# Substitutions in a minibinder against a DUF4262 protein

The target is a DUF4262 domain-containing protein from Catenulispora.

Target sequence: MICDSESAASQTLTPAANEALADDDAPDDDDEDAVRALVPGWFGEAAAHVRRTGWTSIGIMPGTKTPGWAFSVGLWHSYRTPEVSLFGLLLPDMQQRVNRAGRLIRDNKPFGLDIEVDGILDAAPVVAKRVHPGWYATLFGFAIGFYRGAVPPFVQLVWPDSHGLFPWQPGCGLRCRTVQPQLWLPPELHSDGPWQNPR

Starting binder: GYIDEKRVKKTAKRVYKRLKKIYSDEEIAKIVANHVMKKAGISLKNIKKYKELKFQILYLIEYLKKYGDDLDHVHFARNPLLN

Every structure and binding outcome here comes from computation rather than measurement.

## 1. Positions 50 and 81

The first mutant puts proline in place of the binder's Tyr50, which rests on target Ala8, and arginine in place of Leu81, which lies against target Thr66 and Trp69. The modelled complex seems more loosely bound than the starting one. No reliable pose emerges. Proline may disrupt the third helix, or arginine may suit the tryptophan surface poorly.

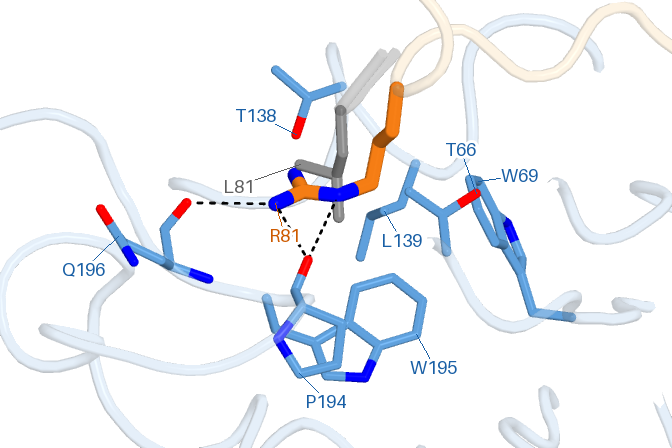
Arginine (orange) in place of Leu81 (gray), with target residues in blue, including Thr66, Trp69 and Trp195. In every panel, a dashed line is a polar contact in that particular model; a bond that most other predictions lack is treated as absent in the text.

## 2. Positions 59 and 78

Methionine replaces the binder's Tyr59, which covers target Met61, Pro62, Leu91 and Pro92, and tryptophan replaces Arg78, which grazes target Ile60. This mutant is predicted to bind far less strongly than the current lead, still the starting design. Its placement is uncertain, and neither substitution can be singled out.

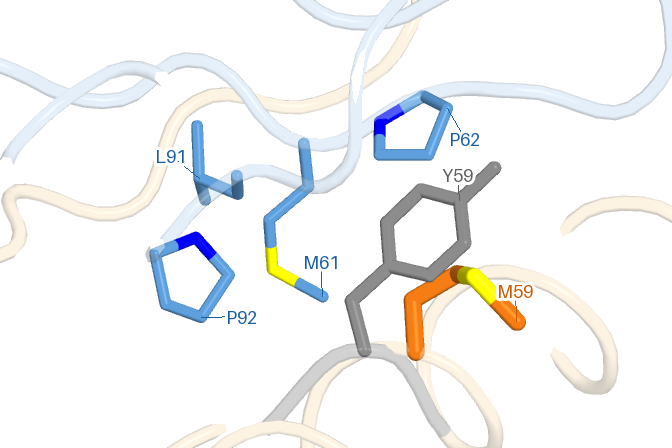
Methionine in place of Tyr59, beside target Met61, Pro62, Leu91 and Pro92.

## 3. Positions 6 and 9

Here the binder has glutamine in place of Lys6, which pairs with target Asp30 and Glu32, and methionine in place of Lys9, which brushes target Glu45. Binding would probably be compromised. The model finds no convincing pose, perhaps because two positive charges are removed opposite an acidic surface.

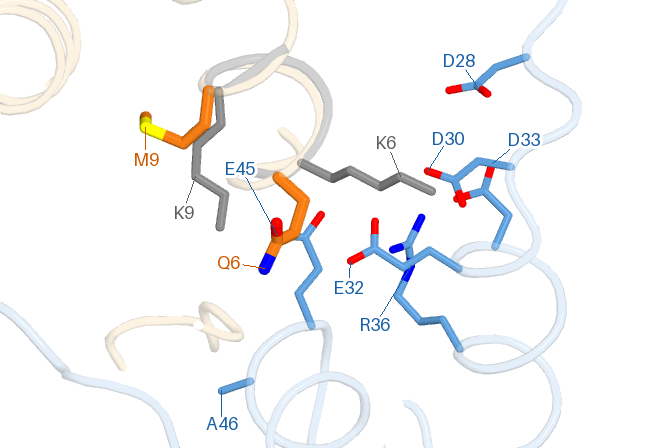
Glutamine and methionine in place of Lys6 and Lys9, overlaid on the earlier pose near target Asp30, Glu32 and Glu45.

## 4. Position 59

Lysine goes in place of the binder's Tyr59, over the target's Met61, Pro62, Leu91 and Pro92. With this substitution, the predicted complex seems much more loosely bound. The pose is unresolved, and the likely trouble is a charge placed against a nonpolar patch.

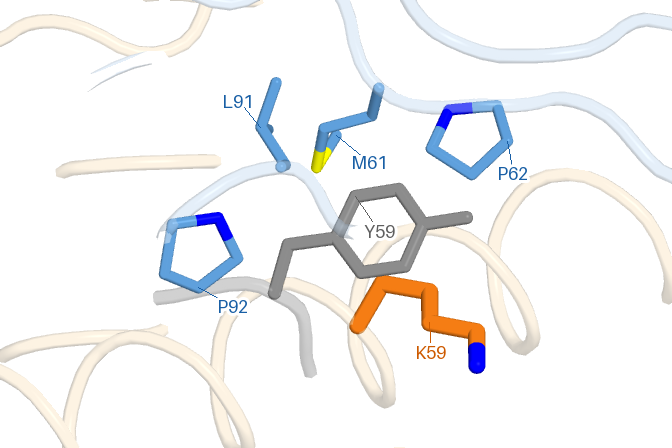
Lysine in place of Tyr59, with target Met61, Pro62, Leu91 and Pro92.

## 5. Position 5

This mutant has glutamine in place of the binder's Glu5, whose negative charge sits near target Glu45. It is predicted to bind far more strongly and becomes the current lead. Gln5 makes a backbone hydrogen bond with Glu45, and binder Asn79 gains packing on target Trp69. Glutamine keeps roughly the same shape without the charge, so relief of repulsion is the natural explanation.

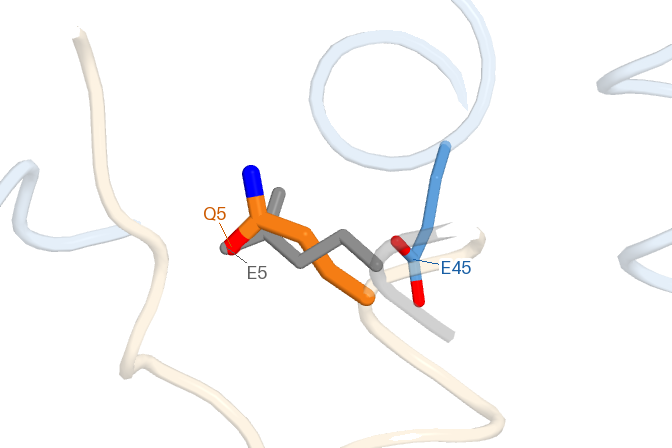
Glutamine in place of Glu5, next to target Glu45.

## 6. Positions 26, 51 and 67

The binder takes aspartate in place of Glu26, arginine in place of Lys51 and glutamine in place of Tyr67. Glu26 has no lasting contact and Lys51 skims target Asp4 and Glu6, while Tyr67 hydrogen-bonds to target Asp93 and Arg97 and packs against Asp93 and Gln96. Binding would probably be badly compromised. There is no dependable pose; losing the well-connected tyrosine is the chief suspect, though it is not tested alone.

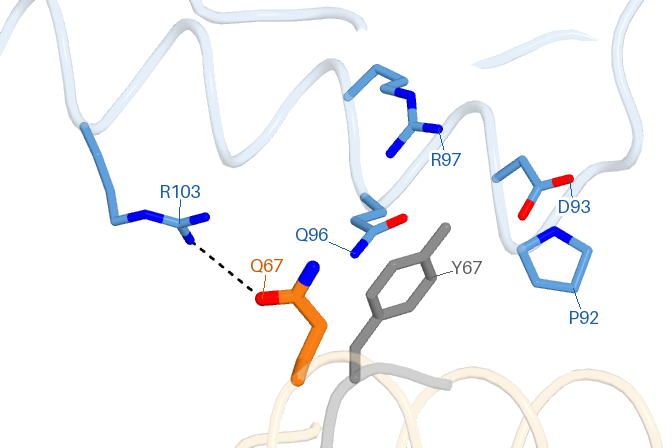
Glutamine in place of Tyr67, near target Asp93, Gln96 and Arg97.

## 7. Positions 9, 26 and 62

Arginine replaces Lys9 and alanine replaces Glu26, two binder residues without stable contacts, while aspartate replaces Glu62, which leans on target Pro92. The computed complex seems more loosely bound than the current lead. Arg9 gains a salt bridge to target Glu45, but the shorter Asp62 hardly reaches Pro92, and binder Tyr23 loses its hydrogen bond to target Thr14. These losses may outweigh the new ion pair.

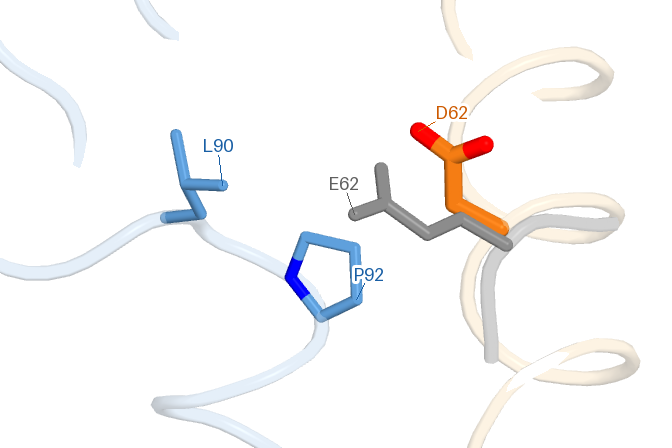
Aspartate in place of Glu62, beside target Leu90 and Pro92.

## 8. Positions 23, 51 and 81

The binder receives arginine in place of Tyr23, glutamate in place of Lys51 and isoleucine in place of Leu81. On the target, Tyr23 contacts Thr14 and Ala17, Lys51 lies near Asp4 and Glu6, and Leu81 packs against Thr66, Trp69 and Trp195. Predicted binding is far weaker than the current lead's. Without a trustworthy pose, lost packing and repulsion at Glu51 both remain plausible.

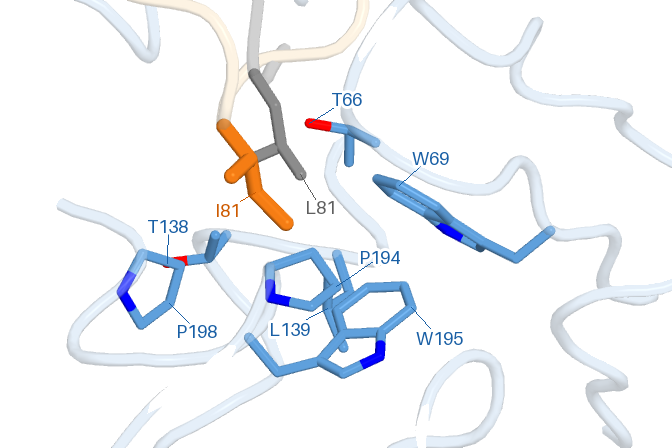
Isoleucine in place of Leu81, near target Thr66, Trp69 and Trp195.

## 9. Position 75

Glutamate goes in place of the binder's His75, whose backbone pairs with target Ser57 and Gly59. The histidine also hydrogen-bonds to target Thr56 and packs against Glu45, Ala46 and His49. Binding would probably be severely compromised. No clear pose survives, presumably because glutamate gives up the ring's packing and brings another acid close to Glu45.

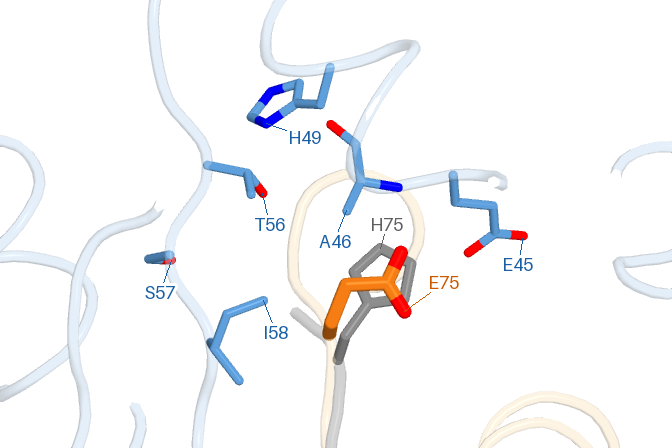
Glutamate in place of His75, among target Glu45, Ala46, His49 and Thr56.

## 10. Positions 14, 47 and 76

This mutant has phenylalanine in place of Arg14, arginine in place of Ile47 and isoleucine in place of Phe76. Arg14 bridges to target Asp24, Ile47 has no regular partner, and Phe76 covers target Gly59, Met61 and Leu91. The modelled complex seems about as tightly bound, and the current lead stays. The pose shifts: Phe14 makes no lasting contact, Ile76 keeps only Met61, and the first helix loses several polar links. A new backbone pairing between binder Ala77 and target Met61 may help compensate.

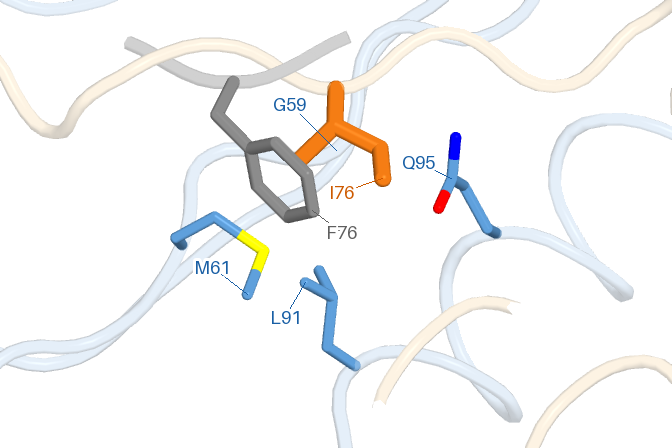
Isoleucine in place of Phe76, with target Gly59, Met61 and Leu91.

## 11. Position 30

The binder gets glutamate in place of Lys30, which only grazes target Glu6. The mutant is predicted to bind about as strongly as the current lead and is not kept. Glu30 finds no consistent partner, suggesting that this position is too peripheral for its charge to matter much.

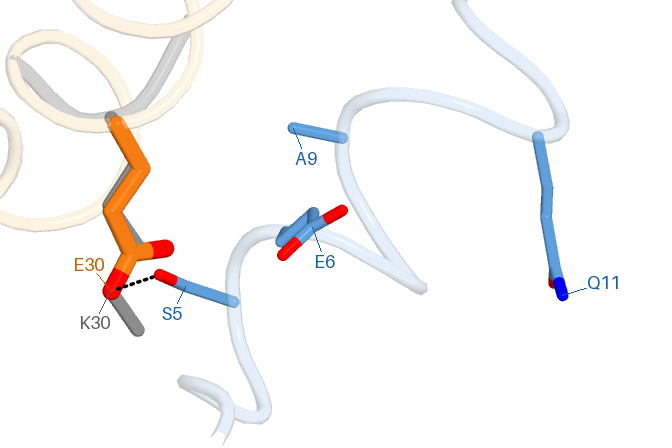
Glutamate in place of Lys30, near target Glu6 and Gln11.

## 12. Positions 4 and 63

Serine replaces the binder's Asp4, another acid near target Glu45, and histidine replaces Tyr63, which lies on target Pro92, Gln95 and Gln96. Binding would probably be greatly improved, making this the current lead. Ser4 hydrogen-bonds to target Asp31, and binder Tyr2 now engages target Gly41, Trp42 and Glu45. His63 makes only light contact, so removing the acid looks the likelier cause, although the two are not separated.

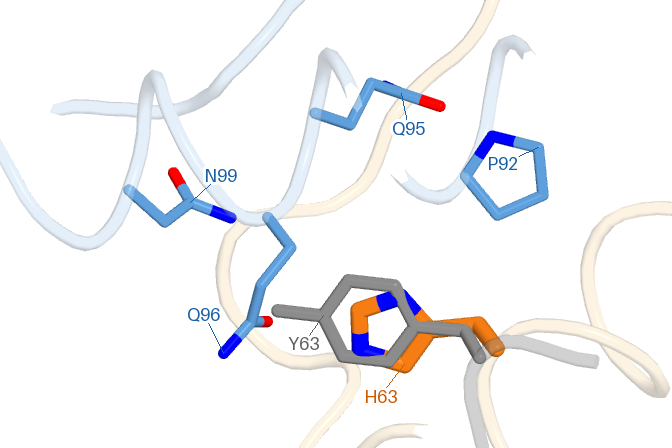
Histidine in place of Tyr63, beside target Pro92, Gln95 and Gln96.

## 13. Positions 4 and 66

Next comes asparagine in place of the binder's Ser4, hydrogen-bonded to target Asp31, and tyrosine in place of Lys66, salt-bridged to target Asp93. The predicted complex seems far more loosely bound. Its geometry is uncertain, but tyrosine cannot preserve the ion pair, and asparagine may fit less well than serine.

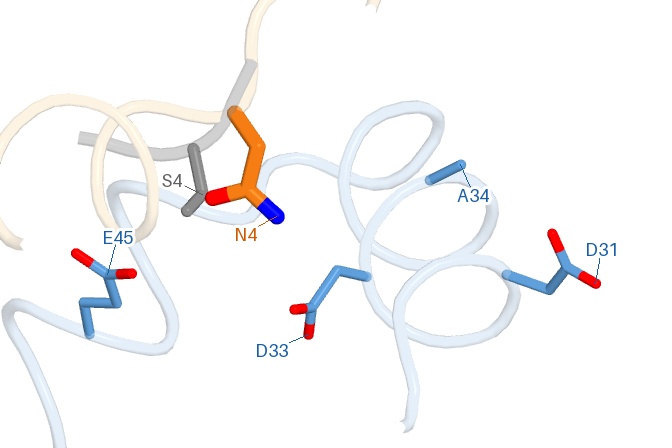
Asparagine in place of Ser4, near target Asp31 and Glu45.

## 14. Positions 4, 54 and 79

The binder takes alanine in place of Ser4, leucine in place of Lys54 and tyrosine in place of Asn79. Ser4 bonds to target Asp31 and Lys54 to target Glu6, while Asn79 packs on target Ile60 and Trp69 and hydrogen-bonds to the backbone of Met61 and Pro67. This mutant is expected to bind less strongly than the current lead. Tyr79 moves to target Pro198 and Arg199, and all three positions lose their polar bonds, which plausibly explains the decline.

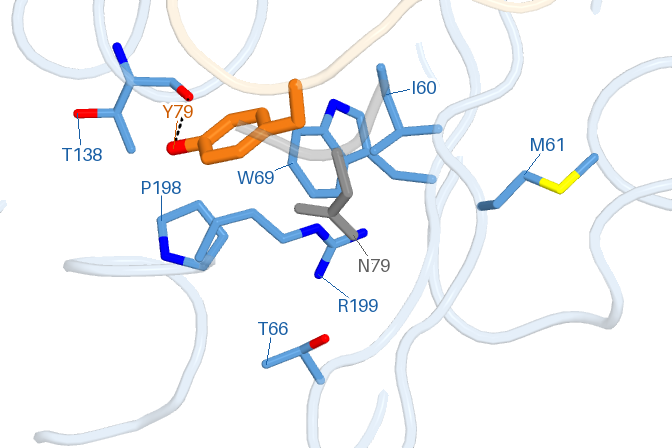
Tyrosine in place of Asn79, with target Ile60, Trp69, Pro198 and Arg199.

## 15. Positions 5, 27 and 77

Tryptophan replaces the binder's Gln5, which contacts target Trp42 and Glu45. Leucine replaces both Glu27, which brushes target Gln11, and Ala77, whose backbone pairs with target Gly59. Binding would probably be heavily compromised. Yet Trp5 and Leu77 both pack against target Trp42, Ile58 and Phe142. Those contacts do not explain the result, though two larger side chains may crowd one site, and binder Ser4 and Arg7 lose their bonds to target Asp31.

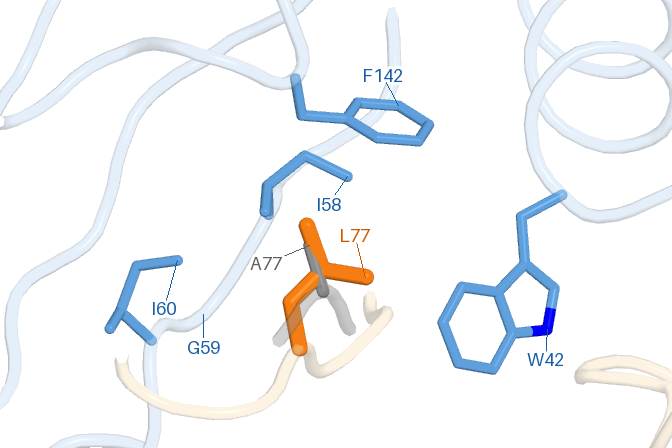
Leucine in place of Ala77, among target Trp42, Ile58, Ile60 and Phe142.

## 16. Positions 34, 59 and 70

The binder has lysine in place of Asn34, valine in place of Tyr59 and threonine in place of Asp70. Asn34 hydrogen-bonds to target Ala8, Tyr59 covers target Met61, Pro62 and Leu91, and Asp70 has no steady partner. The modelled complex seems more tightly bound, and this mutant becomes the current lead. Lys34 makes little contact, but Thr70 hydrogen-bonds to target Gln96. Val59 sits on target Leu91 and Pro92, while binder Phe55 takes over Met61 and Pro62. The patch stays covered, which may explain why valine is tolerated, though no substitution can claim the gain alone.

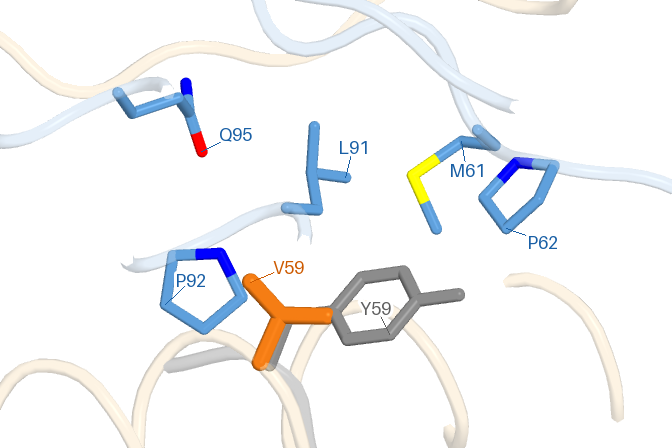
Valine in place of Tyr59, beside target Met61, Pro62, Leu91 and Pro92.

## What this target wants from a binder

The best design, predicted to bind far more strongly than the start, carries Ser4, Gln5, Lys34, Val59, His63 and Thr70.

Final binder: GYISQKRVKKTAKRVYKRLKKIYSDEEIAKIVAKHVMKKAGISLKNIKKYKELKFQILVLIEHLKKYGDTLDHVHFARNPLLN

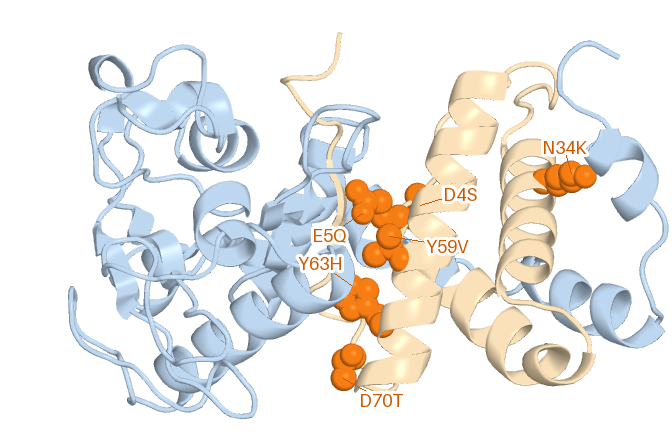
The final complex, with the target pale blue, the binder pale orange and the substituted side chains as orange spheres.

The predictions favor neutral, modestly sized polar residues at binder positions 4 and 5, near target Glu45. The first two helices supply lysines and arginines to target Asp23, Asp24, Asp25, Asp30 and Asp31, although one mutant tolerates losing Arg14.

Binder residues 73 to 77 pair with the target strand around Ser57 and Gly59, with histidine preferred over glutamate at 75. The models keep nonpolar side chains at binder positions 55 and 59 over the target's Met61 and Leu91 patch, Lys66 and Tyr67 against target Asp93, and Asn79 and Leu81 beside target Trp69, though most of these are tested only in combination or not at all.

The predictions argue against acids near target Glu45, lysine at binder position 59, and trading established polar bonds for bulk, since extra packing does not necessarily bring stronger predicted binding.